A helical minibinder for a DUF4259 domain-containing protein

The binder covers a largely helical surface of its target, a DUF4259 domain-containing protein from unclassified Bacteroidota. This surface is rich in aspartate and glutamate, with hydrophobic and neutral polar side chains among them. All structures and binding effects described here, however plausible, are computed rather than measured.

Target sequence: MTNSTFSNFESETTATFTEDLIVNGYGLIAIALETIIDDAENADIISCEEALLSSEIIAAATGNPAHDFPGDLLEWMHTHIPQGSAEHANLLEMREKAADAIDNIVTNSELRELWEDTNSFSEWFDAQVALQKRILE

Starting binder sequence: MTIDEQIAEVEAELEVLRAIIESGEATPKTRRRFDLLQVKLFRLRAIRTGDTAAYLEERRAFRNR

Here is the predicted structure of the unmutated complex.
């Protein structure tokens, strides 16, 4: 059933991070990814959710936004990270780091442990693999 | 809003939440909000100082708490 409730956009973490991102700028995306790369073996749920949201923004920058990508965040991107800008190019340069962060999250993290204990683990896992593919296309 | 003003707002809310936690009246939602704001404070301090290494150090300690 594709009425799946899974979304990388629907946590309190992602709401808080999005507010911060809009106020303080896209540089927070690199920081979110670095946090995961720095702790590849035991990333906490907050770090994972921030990095997955950051990865969704990178996928959108490549032209492959999630179907449920928030409209207000997309408008923010068009204003502050327009195609042809240095900011946009910098996001595209982060694609491999985002892919690496996703690998770490789906392999070893507190977020993986959370989902492993549910009937929705495969759906969550496949969604992150699909996200990774959208980033690298 | 300046980075100092953002930090002051977060510190004020953390003070309120800390008091609720110390009183024994915190819910799981209170604790989650406290944790999120703590991470936000680390982030804002990193923006103010430009010190990403210090930020990563704080996040490592937070992960191991």
């Amino acid at each position: 059933m594709t009425n799946s409730t899974f979304s990388n956009f629907e946590s309190e973490t992602t709401a808080t991070f999005t507010e911060d991102l809009i106020v303080n700028g896209y540089g927070l995306i690199a920081i979110a990814l670095e946090t995961i790369i720095d702790d590849a073996e035991n990333a906490d749920i907050i770090s994972c959710e921030e990095a997955l949201l950051s990865s969704e923004i990178i996928a959108a920058a490549t032209g492959n936004p999630a179907h449920d990508f928030p409209g207000d965040l997309l408008e923010w991107m068009h204003t502050h990270i327009p195609q042809g800008s240095a900011e946009h190019a910098n996001l595209l340069e982060m694609r491999e780091k985002a892919a690496d962060a996703i690998d770490n999250i789906v392999t070893n993290s507190e977020l993986r442990e959370l989902w492993e204990d549910t009937n929705s683990f495969s759906e969550w896992f496949d969604a992150q693999v699909a996200l990774q593919k959208r980033i690298l296309e | 809003m300046t980075i100092d003003e953002q930090i002051a707002e977060v510190e004020a809310e953390l003070e309120v939440l800390r008091a609720i936690i110390e009183s024994g009246e915190a819910t799981p939602k209170t604790r989650r909000r406290f944790d999120l704001l703590q991470v936000k404070l680390f982030r804002l301090r990193a923006i103010r100082t430009g010190d990403t290494a210090a930020y990563l150090e704080e996040r490592r300690a937070f992960r191991n708490r």

The binder has 65 residues and three helices. From helix 1, Q6 hydrogen bonds to target N24. On helix 2, L36 and V39 meet target I46, K40 lies against target D20, and R43 forms salt bridges with target D20 and E50. On helix 3, Y55 and L56 cover target I31, E34, T35 and D38, while R59, R60 and R63 pair with acidic groups. Each candidate is made from and compared with the parent sequence, meaning the best design so far.

1. Changing K to R at position 40 gives a candidate predicted to bind about as well as the parent sequence. The lysine rests against target D20; arginine keeps that contact, adds a salt bridge to it and reaches target T16. Either long, positive side chain appears to suit this site, and with no clear gain, K40 stays.

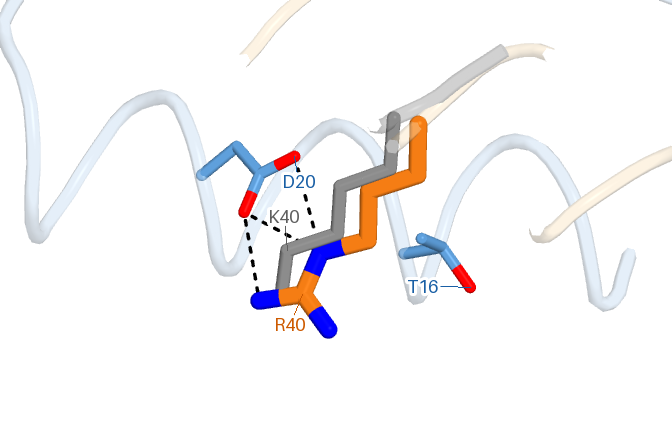
K to R at position 40 beside target T16 and D20, with the old side chain in gray, the new one in orange and target residues in blue. Throughout, dashed lines are the polar contacts of just the one model drawn; the discussion ignores those that don't recur across predictions.

2. With R to K at position 59, the candidate is predicted to bind far worse. The arginine touches target T35, forms salt bridges with D44 and E50, and hydrogen bonds to S47. The lysine variant cannot be placed reliably on the target. Charge is conserved, so the site probably needs arginine's broad guanidinium group, which can engage several partners at once.

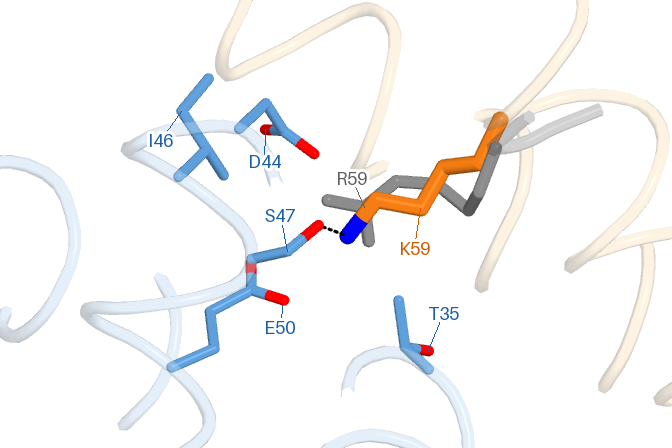
R to K at position 59, with target T35, D44, I46, S47 and E50.

3. The change of E to R at position 57 leaves predicted binding essentially unchanged and is not kept. Neither residue makes a lasting contact with the target from this spot on helix 3. Binder R60 loses its packing against target D38 at no evident cost. Extra positive charge seems to offer little without a partner.

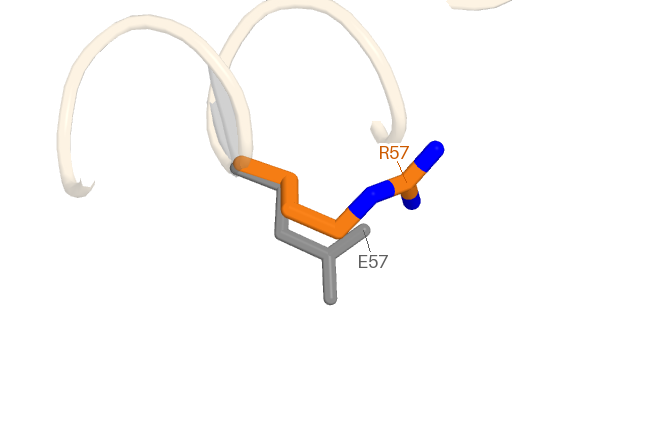
E to R at position 57, with no target residue near enough to be drawn.

4. A candidate combining K to R at position 40 with L to Q at position 56 is predicted to bind worse. R40 again pairs with target D20. Where leucine covers target E34, T35 and D38, glutamine reaches only T35, though with a hydrogen bond. Since R40 alone is neutral, position 56 is the likelier cause.

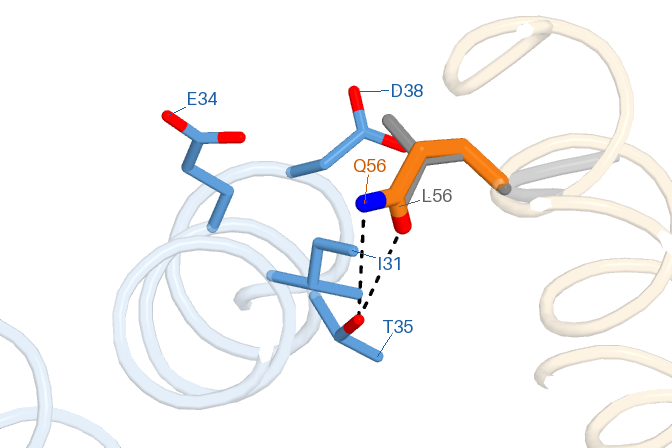
L to Q at position 56, with target I31, E34, T35 and D38.

5. Changing R to I at position 33 and L to F at position 44, both on helix 2, yields a candidate predicted to bind worse. R33 grazes target E12 and T16, whereas isoleucine holds no contact. L44 brushes target N24, whereas phenylalanine lies against D20. Removing a positive charge near an acid or crowding a carboxylate with a ring could each be costly, but the effects cannot be separated.

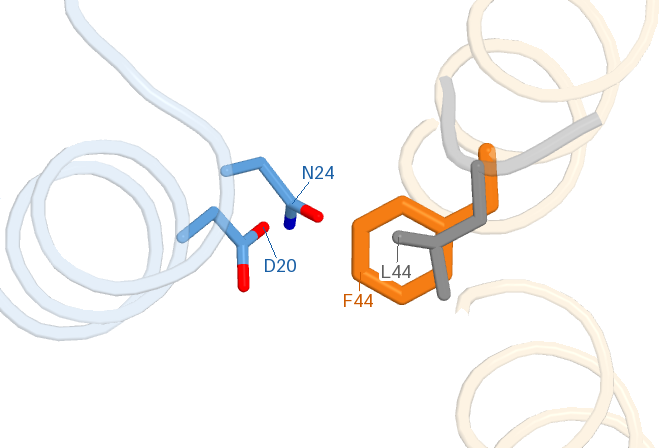
L to F at position 44, with target D20 and N24.

6. With L to F at position 36 and K to N at position 40, the binder is predicted to bind far worse. L36 nestles among target E12, T13 and I46, and K40 reaches target D20. No dependable model of the new complex emerges. The ring may be too bulky, or asparagine may lack the length and charge to engage D20.

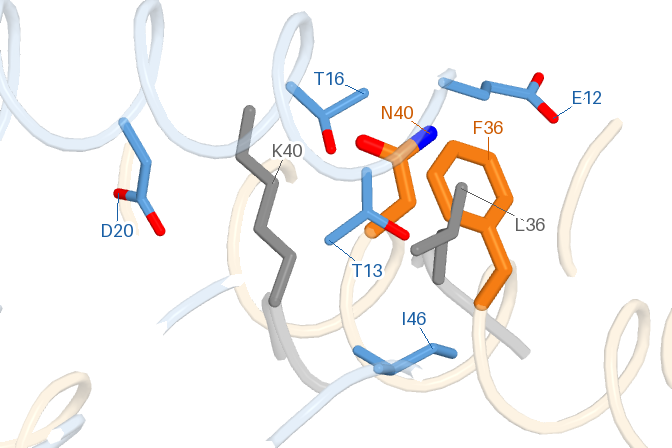
L to F at position 36 and K to N at position 40, with target E12, T13, T16, D20 and I46.

7. The candidate carrying V to T at position 39 is predicted to bind worse. Both side chains touch target I46, and the only contact lost is the apparently dispensable packing of binder R60 against target D38. Threonine swaps a methyl group for a hydroxyl, which plausibly makes a poorer neighbor for the nonpolar isoleucine despite the similar shape.

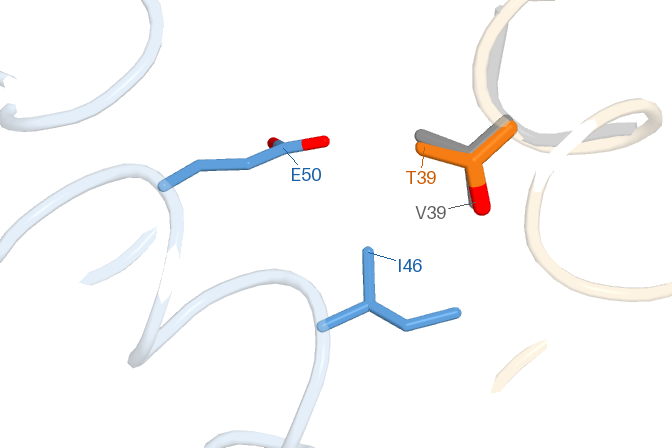
V to T at position 39, with target I46 and E50.

8. Made alone, L to Q at position 56 gives a candidate predicted to bind worse. Glutamine hydrogen bonds to target T35 but gives up E34 and D38, and binder R60 loses both its packing and its salt bridge with D38. This supports the reading of candidate 4: the hydrogen bond apparently does not repay the loss of leucine's broader coverage.

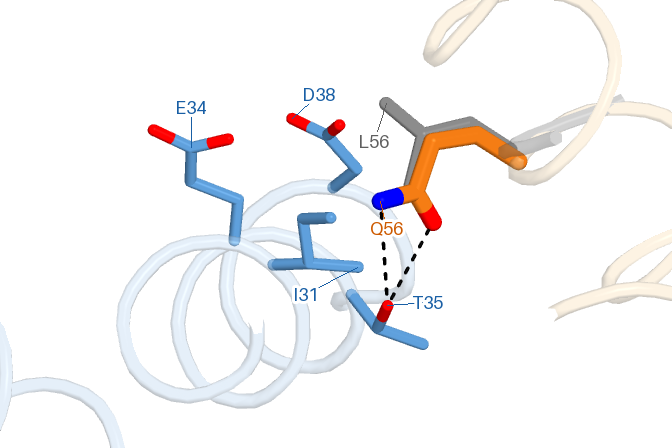
L to Q at position 56, beside target I31, E34, T35 and D38.

9. When L to Q at position 56 is joined by R to K at position 59, the candidate is predicted to bind far worse. Its position on the target is uncertain, so new contacts cannot be assigned. Each change is unfavorable alone, and together they probably weaken both the packing around target T35 and the polar network at D44, S47 and E50.

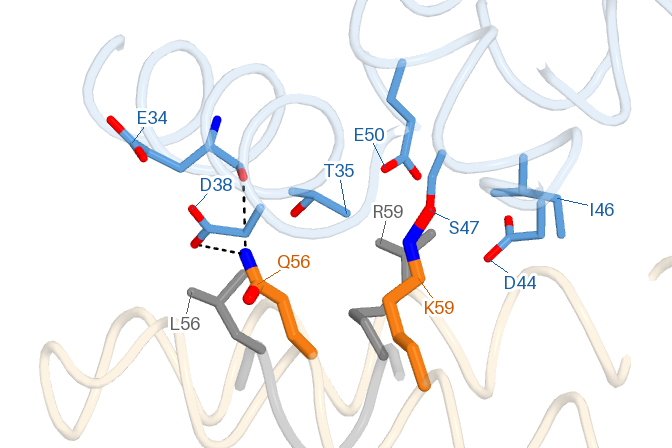
L to Q at position 56 and R to K at position 59, with target E34, T35, D38, D44, S47 and E50.

10. After a change of Q to G at position 6, the binder is predicted to bind far worse. Glycine has no side chain to supply the hydrogen bond to target N24, and no convincing bound arrangement is found. Glycine also tends to destabilize helices, so the penalty may reflect a looser helix 1 as well as the missing bond.

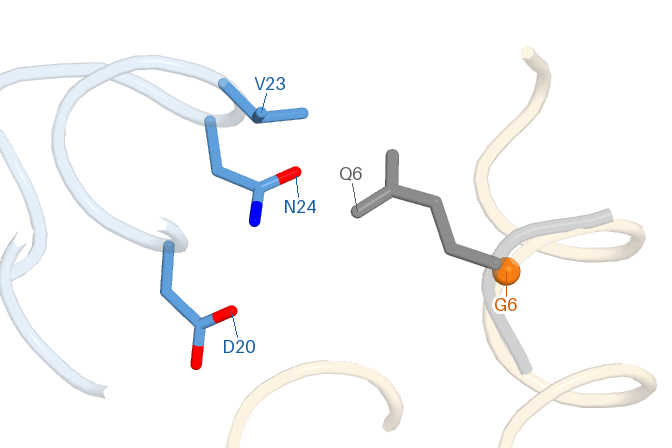
Q to G at position 6, with target D20, V23 and N24.

11. A candidate with L to F at position 56 and F to M at position 62 is predicted to bind better. F56 lies against target E34 and T35, though neither it nor binder R60 now packs against D38. M62 lacks the old contact with target I46, while binder T52 gains one with target I31. Helix 3 may settle more favorably around the new ring, but neither change can be credited alone. Both enter the parent sequence.

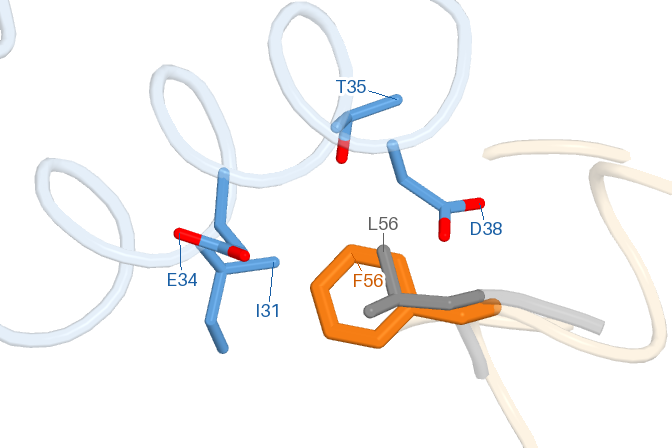
L to F at position 56, with target I31, E34, T35 and D38.

12. Changing K to H at position 40 and R to Q at position 60 produces a candidate predicted to bind far worse. In the new parent sequence, K40 forms a salt bridge with target D20, as R60 does with target D38. The variant has no reliable placement. Glutamine is neutral and histidine mostly so, making lost charge pairing at either site a reasonable explanation.

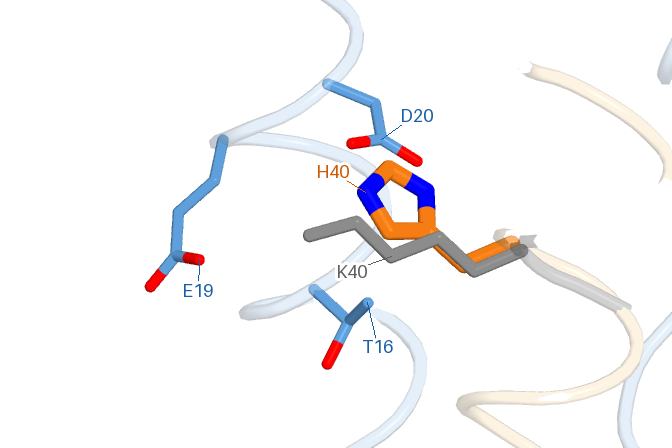
K to H at position 40, overlaid on the parent's pose, with target T16, E19 and D20.

13. With F to Q at position 56, the candidate is predicted to bind far worse. Glutamine once more touches and hydrogen bonds to target T35, but loses the ring's contact with E34. Having fallen short of both leucine and phenylalanine, it suggests that this position needs a sizable hydrophobic surface.

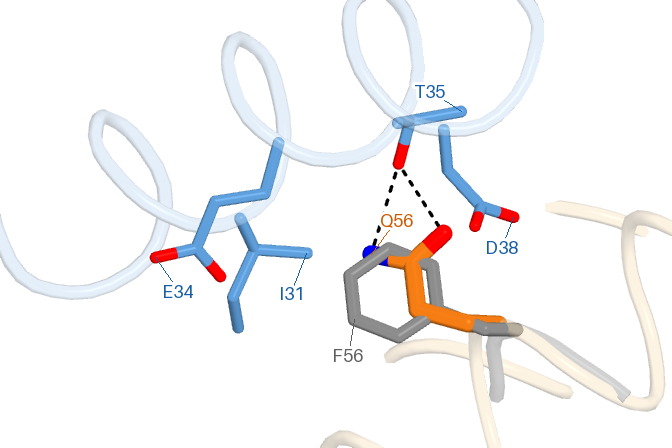
F to Q at position 56, with target I31, E34, T35 and D38.

14. The pairing of D to V at position 35 with R to P at position 60 is predicted to bind far worse. Binder D35 only skims target I46, and the new complex is too uncertain to show whether valine gets closer. Proline cannot form the salt bridge to target D38 and is likely to distort helix 3, making it the stronger suspect, although valine may contribute.

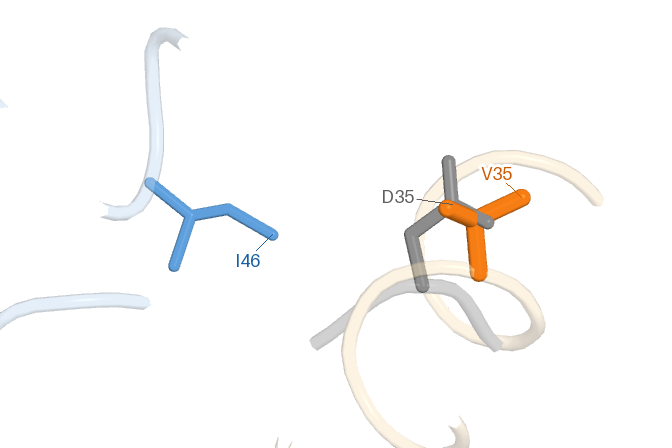
D to V at position 35, overlaid on the parent's pose, with target I46.

15. Carrying T to S at position 2 and E to A at position 15, this candidate is predicted to bind much like the parent sequence. Position 2 lies in a loop and position 15 in helix 1, and neither engages the target consistently before or after. The changes appear tolerated but are not carried forward.

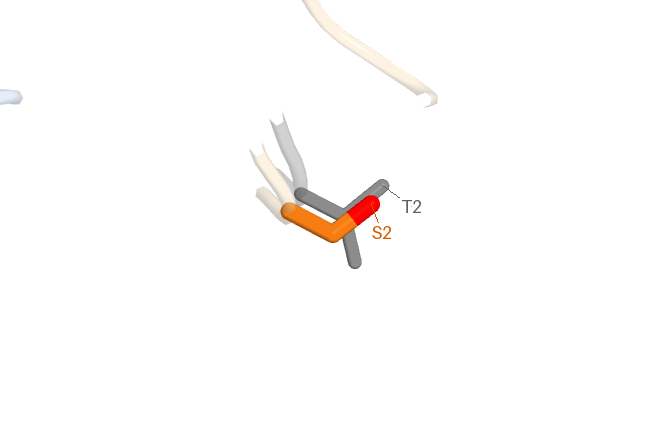
T to S at position 2, with no target residue near enough to be drawn.

16. The candidate with L to K at position 36 and R to F at position 63 is predicted to bind far worse. In the parent sequence, L36 sits among target E12, T13, T16 and I46, and R63 forms salt bridges with target D38 and D39. The new contacts cannot be determined. Both changes look mismatched, one bringing a charge toward I46 and the other offering acids a nonpolar ring.

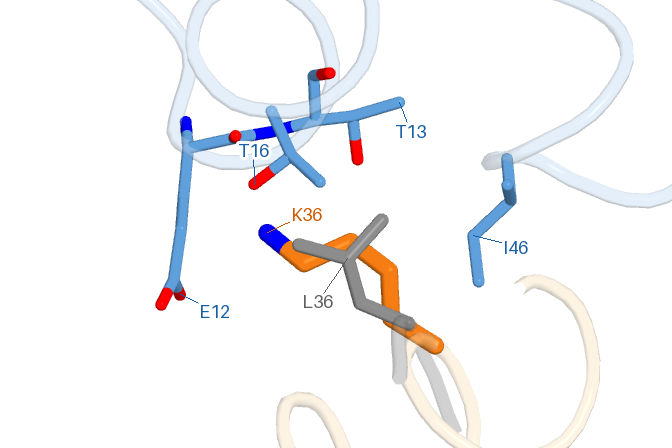
L to K at position 36, overlaid on the parent's pose, with target E12, T13, T16 and I46.

17. With L to Y at position 36 and K to N at position 40, the binder is predicted to bind far worse. As in candidate 6, no trustworthy complex results. Tyrosine may overfill leucine's place beside target T13 and I46, and asparagine cannot keep the salt bridge to target D20. Both aromatic replacements come with N40, so neither shows that a ring alone is harmful.

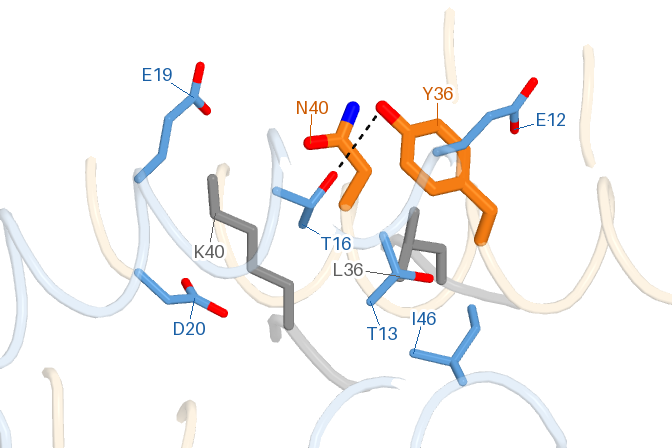
L to Y at position 36 and K to N at position 40, with target E12, T13, T16, E19, D20 and I46.

18. Changing Q to S at position 6 and F to N at position 56 gives a candidate predicted to bind far worse. Its bound geometry is unresolved. Serine may be too short to reach target N24, and asparagine too small and polar to replace the ring against target E34 and T35. Both ideas agree with the earlier single changes at these positions.

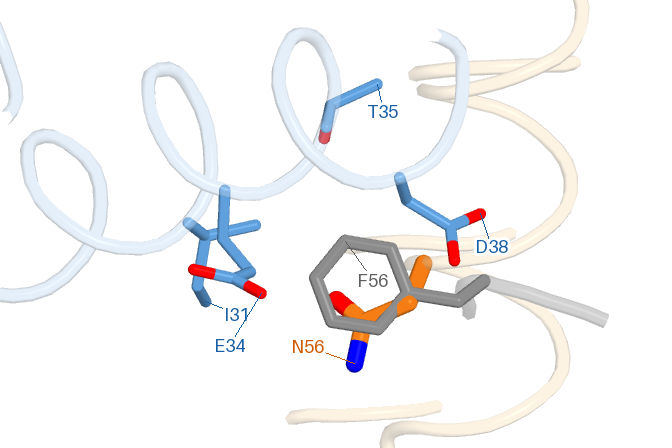
F to N at position 56, overlaid on the parent's pose, with target I31, E34, T35 and D38.

19. With R to F at position 32, the candidate is predicted to bind better. The arginine on helix 2 has no stable partner on the target, whereas phenylalanine rests against target I45 and I46. The gain probably comes from burying this hydrophobic patch, extending the coverage given by binder L36 and V39. The change is kept.

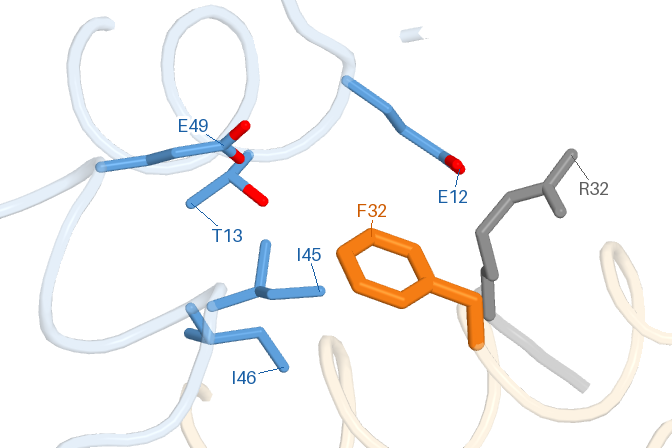
R to F at position 32, with target E12, T13, I45, I46 and E49.

Candidate 19 is the best design overall. It carries R to F at position 32, L to F at position 56 and F to M at position 62. It is predicted to bind far better than the starting binder, and its interface is modelled with confidence.

Final binder sequence: MTIDEQIAEVEAELEVLRAIIESGEATPKTRFRFDLLQVKLFRLRAIRTGDTAAYFEERRAMRNR

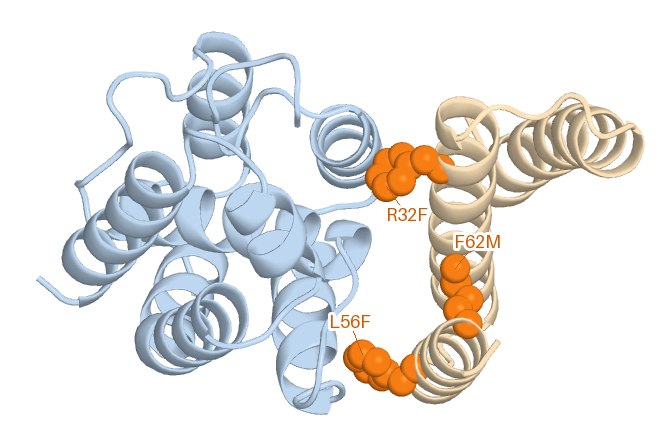
The final complex, with the target in pale blue, the binder in pale orange and side chains that differ from the start as orange spheres.

For this target, the predictions favor hydrophobic side chains at two patches. Binder F32, L36 and V39 gather around target I46, with F32 also reaching I45. Binder F56 covers target I31, E34 and T35, joined at I31 by T52 and Y55. Position 56 favors a large nonpolar residue, although phenylalanine's advantage over leucine is seen only together with M62.

Around these patches, the predictions favor long, positive side chains with specific acidic partners: lysine or arginine at position 40 for target D20, and arginine in particular at position 59 for target D44 and S47. Binder R60 and R63 serve the acidic pair D38 and D39, and R33 pairs with target E12, though none is changed alone. Binder R43 bridges target D20 and E50 but is never varied. Glutamine at position 6 supplies the hydrogen bond to target N24.

The predictions argue against polar replacements at positions 39 and 56, lysine at position 59 and glycine at position 6. With less certainty, because the evidence comes from paired changes, they also argue against replacing L36, neutralizing the salt-bridging residues or putting proline into helix 3.